Scientist: The target is 2'-5' RNA ligase from Ekhidna: MMSEALYFIAVLPPPKIQNEITGLKHEISEKYESKHALKSPPHITLHMPFKWKEKRYDELADLMRNLNSDLEPFEVQLKGFDFFEPRVVFVDVVENQMLEEVQKNVVNACRKQLKLDNANYKNRPFHPHVTIGFRDLKKRMFYEAKKEFEKREVSFEFPVNEIALLKHDGKKWNIHKF

The starting minibinder is: DEKREMEEALAVLDLEVEYFLMLVNMKNKDPKDLKRAKEFKEEIMEIVKMKDFKKALEEVLEALEEVGELIEEILQ

Predicted structure:
């Protein structure tokens, strides 16, 4: 029996947009031989992964319910592709103060209520993005993908009505209901 | 159990290296940091091939410690 499980907290686009972004991940898999981004649904990370004791799960679930109860819906725009050299291809997030505030609230609640203190990353900047290629994207394939995607257009717009919890099952990340 | 522990640690390492790359790209793309980022990528792909999951986990944990130190240095 596992005494702890691995989670992270994110915003997910609605299903139609998730399907379109997953299609982009499939394009990268087929053309650039990188498939690891398919191990998670499309997401914007709000809080990096953390281990949590399963016997204390109710504390995590209560935190997630409170974050969602306090959430005022807002719009997010995704526009264009960008890159973290020499390895990551992503769909960019248009600057959004409401998203920044939500991310700060999530981190603060996790620190205060769950004692999730990232002592190594004080004042860690937030730069939201939706990754479509990373871990297994070889350097040569990255630069070929960059040539294609850097001038390619993409645009999505969607309401954010909830903050999601993802749980690792030993192979991939799954949306976890709380 | 040992495989799951290794896979979970590796999932964390993926995201920490991605965060490190983000920081490097936001700053001035220091050639030393870009080189280390490439080395992390290579280490991860070698770890993925390992059959000894306990040894693989040890290597992931060492890499996690190192990338954490590099992230702290950039943010100082």
């Amino acid at each position: 029996m596992m005494s702890e499980a691995l989670y992270f907290i994110a915003v997910l686009p609605p299903p139609k947009i998730q399907n379109e972004i997953t299609g982009l991940k499939h394009e990268i898999s087929e053309k650039y031989e990188s498939k690891h981004a398919l191990k998670s649904p499309p997401h914007i990370t709000l809080h990096m992964p953390f281990k949590w004791k399963e016997k204390r799960y109710d504390e995590l679930a209560d935190l997630m319910r409170n974050l969602n109860s306090d959430l005022e819906p807002f719009e997010v725009q995704l526009k264009g592709f960008d890159f973290f050299e020499p390895r990551v291809v992503f769909v960019d997030v248009v600057e959004n103060q409401m998203l920044e505030e939500v991310q700060k609230n999530v981190v603060n609640a996790c620190r205060k209520q769950l004692k999730l203190d990232n002592a190594n990353y004080k004042n860690r900047p937030f730069h939201p993005h939706v990754t479509i290629g990373f871990r297994d994207l070889k350097k040569r394939m990255f630069y070929e993908a960059k040539k294609e995607f850097e001038k390619r257009e993409v645009s999505f717009e969607f309401p954010v009505n909830e903050i999601a919890l993802l749980k690792h099952d030993g192979k991939k990340w799954n949306i976890h209901k709380f | 159990d040992e495989k799951r522990e290794m896979e979970e640690a590796l999932a964390v390492l993926d995201l920490e290296v991605e965060y490190f790359l983000m920081l490097v790209n936001m700053k001035n793309k220091d050639p030393k940091d870009l080189k280390r980022a490439k080395e992390f990528k290579e280490e991860i792909m070698e770890i993925v091939k390992m059959k000894d999951f306990k040894k693989a986990l040890e290597e992931v944990l060492e890499a996690l410690e190192e990338v954490g130190e590099l992230i702290e240095e950039i943010l100082q």

All structures and binding outcomes here are computed predictions, not measurements.

The first candidate changes binder Arg4 to Val and Glu7 to Asn, both in helix 1 and only grazing target His168 and Gly170. True or false: this strengthens binding.

Colleague: False; predicted binding is essentially unchanged. Val4 rests against target Gly170 and Asn7 hydrogen-bonds to its backbone, apparently adding little. The start remains the running best.

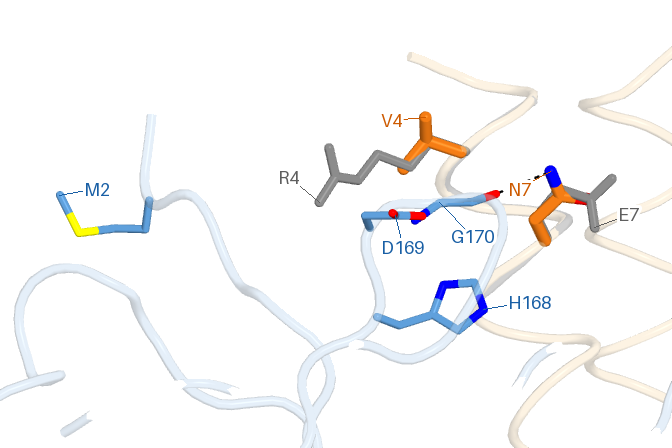
Binder Arg4 to Val and Glu7 to Asn near target His168 and Gly170, with old side chains gray, new ones orange and target residues blue. Here and below, any dashes link polar atoms that lie close in one sampled model; the description keeps to bonds found in a majority of the models.

Scientist: Binder Met22 touches target Phe84 and His127. In helix 2, binder Lys41 meets target Arg87, Lys138 and the Leu137 backbone. What do Met22 to Asn and Lys41 to Asp do?

Colleague: They strengthen predicted binding, giving a new running best. Asn22 keeps the same partners, while Asp41 forms a salt bridge with Arg87. An acid probably suits this positive patch, though neither edit is tested alone.

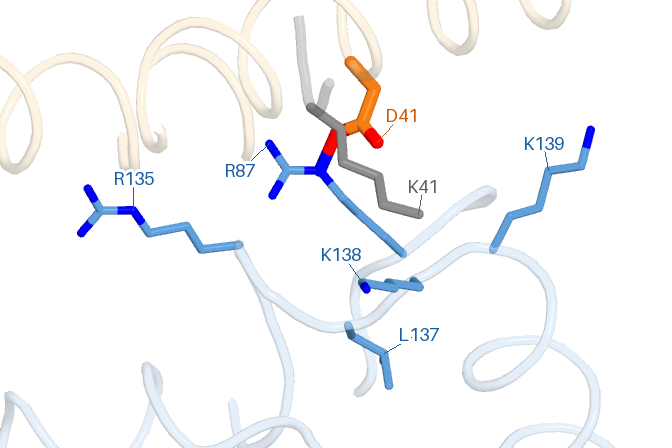
Binder Lys41 to Asp near target Arg87, Leu137 and Lys138.

Scientist: Would you expect binder Glu7 to Ser and Asp41 to Lys to help? Glu7 skims target Arg135, His168 and Gly170, and Asp41 holds that bridge.

Colleague: No, they should greatly hinder engagement. No reliable bound arrangement emerges, so I can only suspect the positive charge restored beside target Arg87.

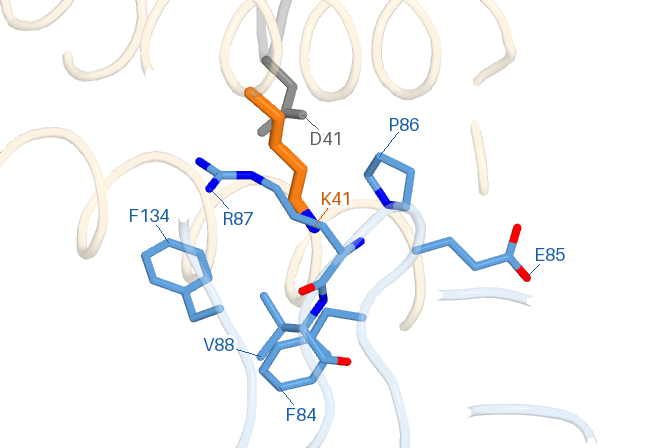
Binder Asp41 to Lys, overlaid on the earlier pose, near target Pro86 and Arg87.

Scientist: Binder Lys38 touches target Pro86, close to the like-charged Lys139. In helix 3, binder Ile71 touches target Arg124. With Lys38 to Leu and Ile71 to Trp, is binding tighter than the running best?

Colleague: No; it is predicted to be far weaker. Both keep their packing partners, but binder Glu18 and Leu75 lose packing against target Thr131 and Pro125, respectively. The bulky tryptophan may shift the binder, though either edit could be responsible.

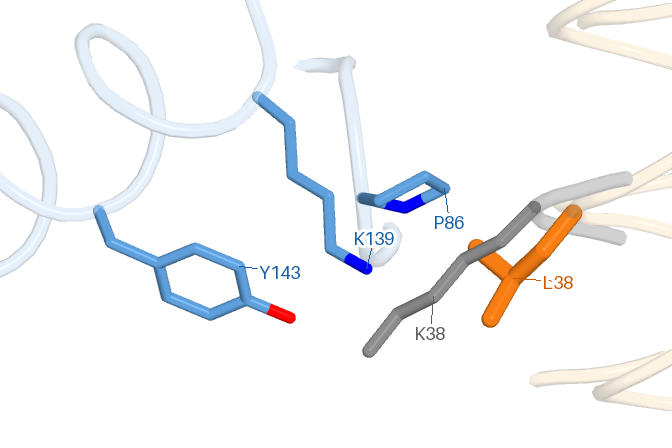
Binder Lys38 to Leu near target Pro86 and Lys139.

Scientist: Binder Arg4 hydrogen-bonds to the target's Asp169 backbone, and binder Glu18 to target His129 and Thr131. True or false: Arg4 to Lys with Glu18 to Arg strengthens binding.

Colleague: False; computed binding gets much weaker, with no dependable placement. A long, positive arginine probably cannot replace glutamate as a hydrogen-bond acceptor.

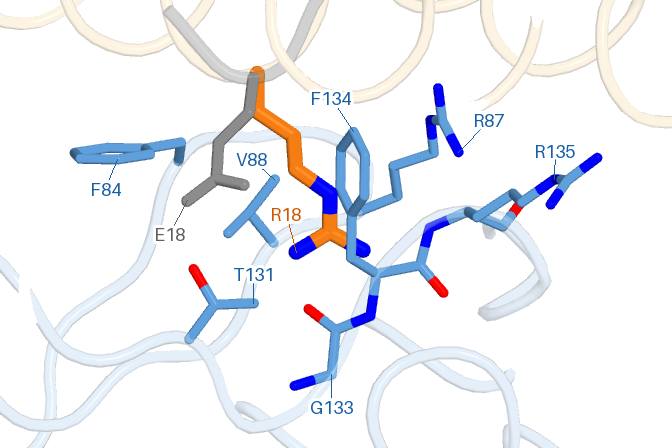
Binder Glu18 to Arg, overlaid on the earlier pose, near target Val88 and Thr131.

Scientist: Binder Glu8 touches target Leu6 and His168 and pairs with Lys51. What does Glu8 to Phe do?

Colleague: It weakens predicted binding. The ring meets target Ala5, Leu6 and His168, but the salt bridge goes, and binder Arg4 and Ala11 lose contacts. Added packing seemingly cannot repay those losses.

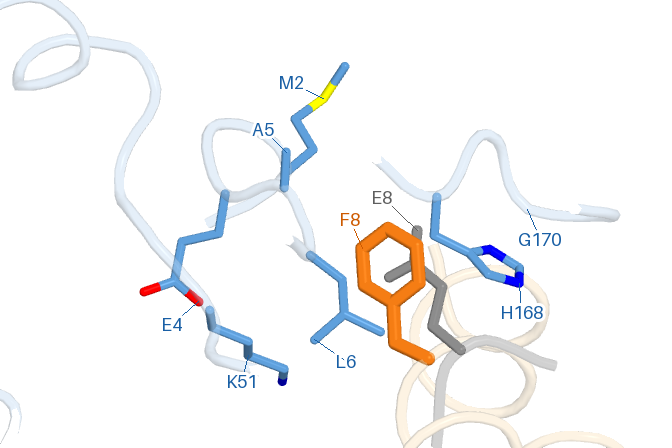
Binder Glu8 to Phe near target Leu6, Lys51 and His168.

Scientist: Would you expect that edit to help alongside binder Met26 to Phe? The methionine lies against target His127.

Colleague: No, the pair should hinder engagement. Phe26 keeps that contact, and binder Glu5 takes up the bridge to target Lys51, apparently without making up for Glu8.

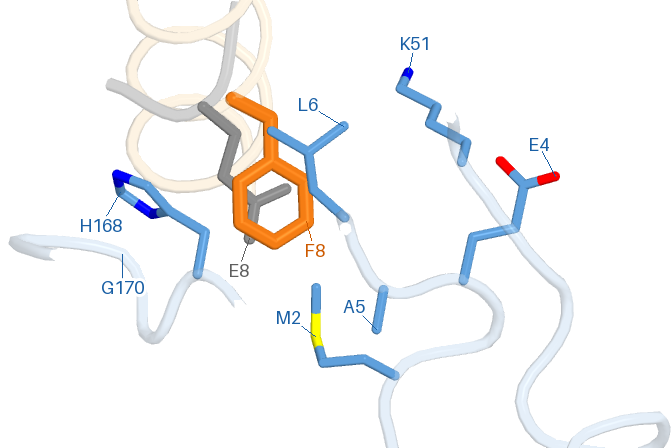
Binder Glu8 to Phe near target Ala5, Leu6 and Lys51.

Scientist: Binder Tyr19 leans on target Arg124 and hydrogen-bonds to the Pro125 backbone. Does the Tyr19 to Phe candidate bind more tightly?

Colleague: No, modelled binding is essentially unchanged. The ring contacts both residues, suggesting the hydroxyl is dispensable.

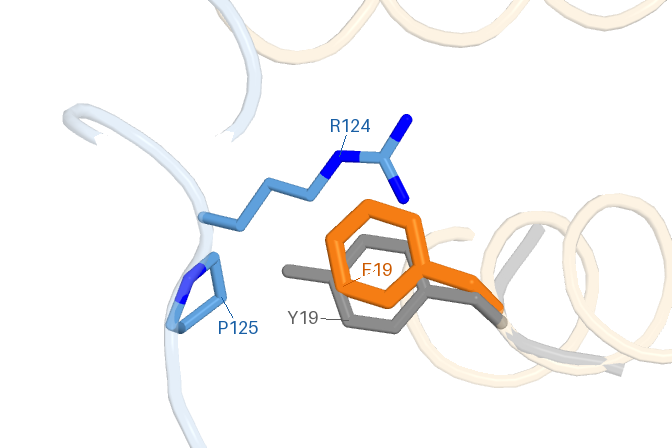
Binder Tyr19 to Phe near target Arg124 and Pro125.

Scientist: Binder Leu10 touches target Arg135. True or false: Leu10 to Tyr strengthens binding.

Colleague: False; predicted binding stays level. Tyrosine meets the same arginine, so its extra size seems to offer little.

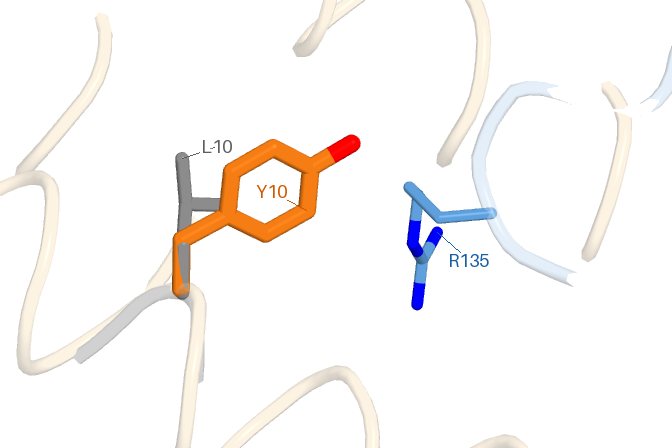
Binder Leu10 to Tyr beside target Arg135.

Scientist: What do binder Asn22 to Met and Lys38 to Asp do? Asn22 contacts target Phe84 and His127, while Lys38 still sits by target Pro86 and Lys139.

Colleague: They strengthen predicted binding, and both carry forward. Met22 keeps the same neighbours, and Asp38 forms a salt bridge with target Arg87. Relieved charge repulsion and methionine's fit against aromatic rings could each contribute.

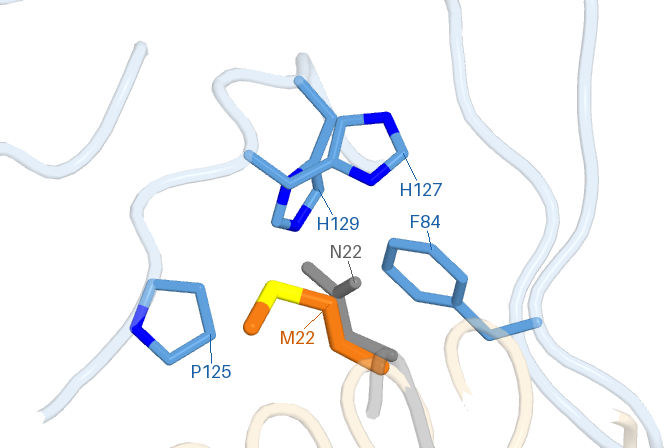
Binder Asn22 to Met near target Phe84 and His127.

Scientist: At that same aromatic contact, would you expect binder Met22 to Pro to help?

Colleague: No, it should hinder engagement severely. Proline retains both partners, but binder Glu18 loses target Val88. Lacking a backbone amide hydrogen, proline probably distorts helix 1.

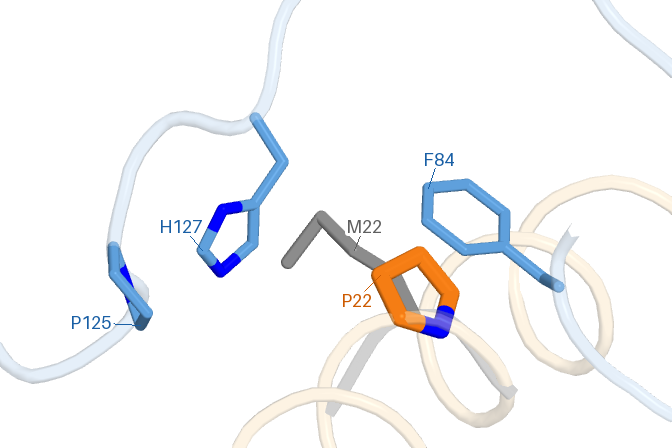
Binder Met22 to Pro near target Phe84 and His127.

Scientist: Binder Asp14 hydrogen-bonds to target His36 and bridges to Arg135. Binder Asn25 meets target Phe84 and Glu85. Do Asp14 to Gln and Asn25 to His give tighter binding?

Colleague: No; predicted binding is weaker. Both keep their partners, but the Arg135 salt bridge becomes a hydrogen bond, and binder Lys29 loses its bridge to target Glu85. Losing those charge pairs is the likely cost.

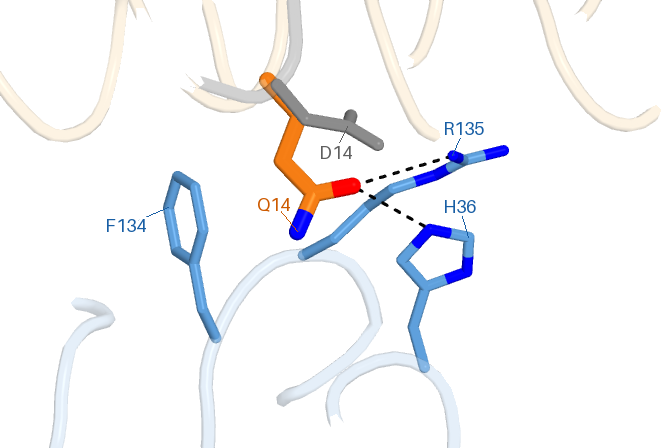
Binder Asp14 to Gln near target His36, Phe134 and Arg135.

Scientist: Binder Tyr19 still contacts target Arg124 and Pro125, while binder Glu42 has no lasting target partner. True or false: Tyr19 to Ala with Glu42 to Tyr strengthens binding.

Colleague: False; computed binding hardly moves. Ala19 only brushes target Met48 and Arg124, and Tyr42 finds no stable contact. Even the ring at 19 appears optional.

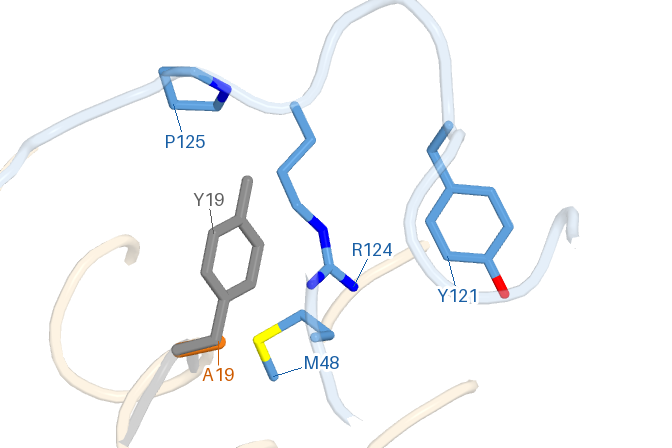
Binder Tyr19 to Ala near target Met48, Arg124 and Pro125.

Scientist: Binder Leu23 touches target Pro125, and binder Asp38 pairs with target Arg87. What do Leu23 to Ile and Asp38 to Gln do?

Colleague: Nothing notable; predicted binding holds steady. Ile23 and Gln38 merely graze target Pro125 and Lys139, respectively, so the bridge from position 38 seems inessential.

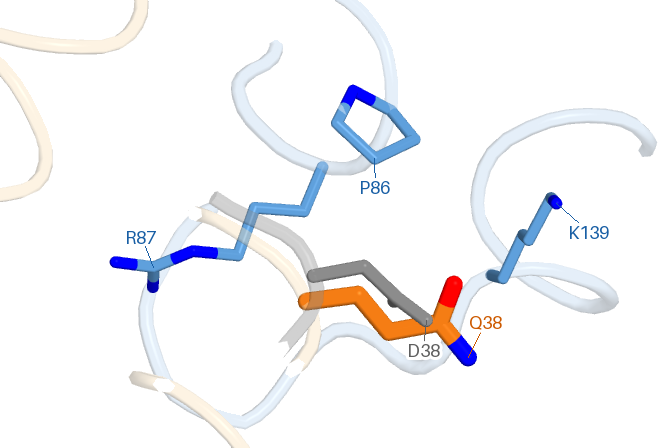
Binder Asp38 to Gln near target Arg87 and Lys139.

Scientist: Would you expect binder Ala11 to Arg and Tyr19 to Glu to help? Ala11 nestles against target His168 and Trp173, and Tyr19 against target Arg124.

Colleague: No, they should hinder engagement greatly. Arg11 hydrogen-bonds to target His168 and Gly170, and Glu19 bridges to Arg124, but binder Glu8 and Val12 lose target Leu6. Since position 19 tolerates other edits, I suspect crowding by arginine, though glutamate may contribute.

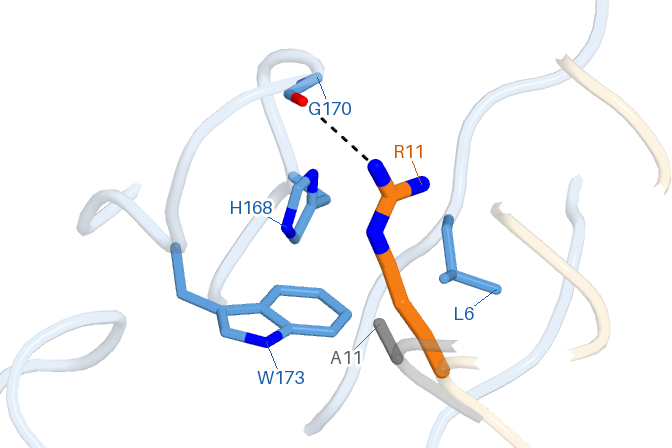
Binder Ala11 to Arg near target Leu6, His168 and Trp173.

Scientist: Binder Arg4 now skims target His168 through Gly170, and binder Leu23 touches target Pro125. Does the candidate with Arg4 to Val and Leu23 to Ile bind more tightly?

Colleague: No, predicted binding is about the same. Val4 reaches target Met2 and Ile23 keeps Pro125, suggesting both positions are tolerant.

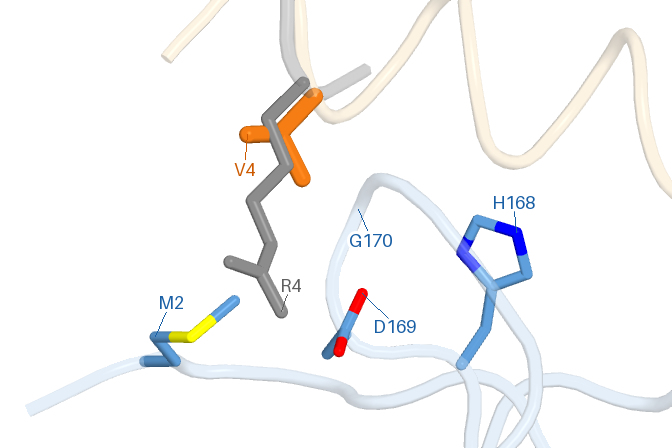
Binder Arg4 to Val near target Met2 and Gly170.

Scientist: Binder Leu75, in helix 3, rests on target Arg124 and Pro125. True or false: Leu75 to Trp strengthens binding.

Colleague: False; modelled binding is essentially unchanged. Tryptophan covers the same residues. Binder Glu72 gains a bridge to Arg124, and the contacts don't explain why that brings no benefit.

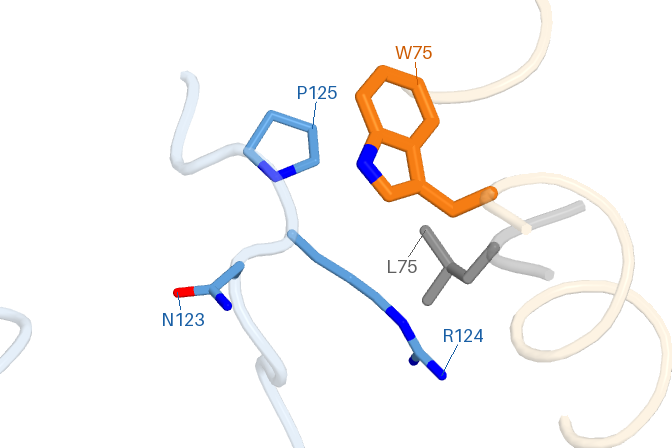
Binder Leu75 to Trp near target Arg124 and Pro125.

Scientist: Binder Leu15, midway along helix 1, touches target Pro49. What does Leu15 to Phe do?

Colleague: It strengthens predicted binding and is kept. The ring retains Pro49 and adds target Phe8, Thr45, Met48 and Trp173, probably filling a largely hydrophobic pocket that leucine leaves partly empty.

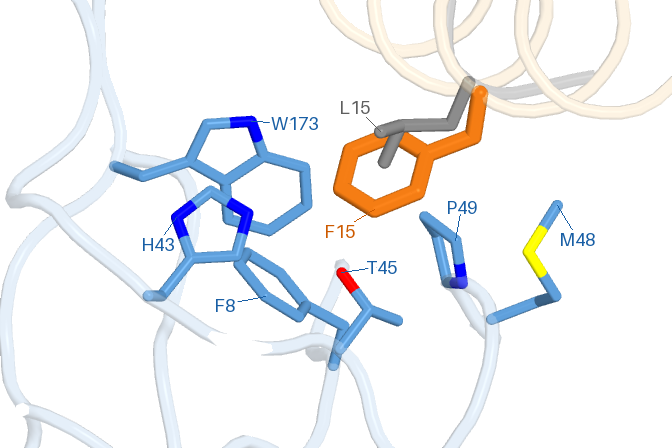
Binder Leu15 to Phe among target Phe8, Thr45, Met48, Pro49 and Trp173.

Scientist: Which candidate ranks highest overall?

Colleague: That one, predicted to bind far better than the start. It carries Leu15 to Phe, Lys38 to Asp and Lys41 to Asp: DEKREMEEALAVLDFEVEYFLMLVNMKNKDPKDLKRADEFDEEIMEIVKMKDFKKALEEVLEALEEVGELIEEILQ

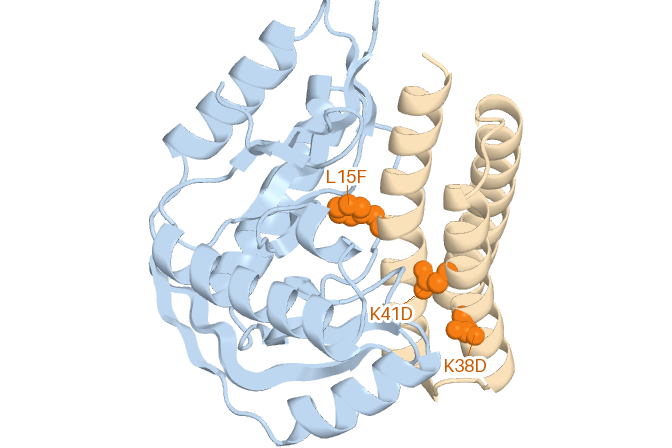
The final complex, with the target pale blue, the binder pale orange and side chains differing from the start as orange spheres.

Scientist: What does this target want from a binder?

Colleague: The predictions favor an unbroken helix 1 with phenylalanine at 15, filling the pocket by target Phe8 and Trp173, and glutamate at 8, facing target Lys51. Paired edits suggest, less firmly, a small residue at 11, an acid at 14 for target Arg135, and glutamate at 18 for target His129 and Thr131. On helix 2 they favor acids near target Arg87, particularly at 41, while 38 also accepts glutamine. Binder positions 4, 10, 19, 23 and 75 allow some variety.

They disfavor proline at 22, phenylalanine at 8, leucine at 38 combined with tryptophan at 71, and probably positive side chains at 11, 18 and 41.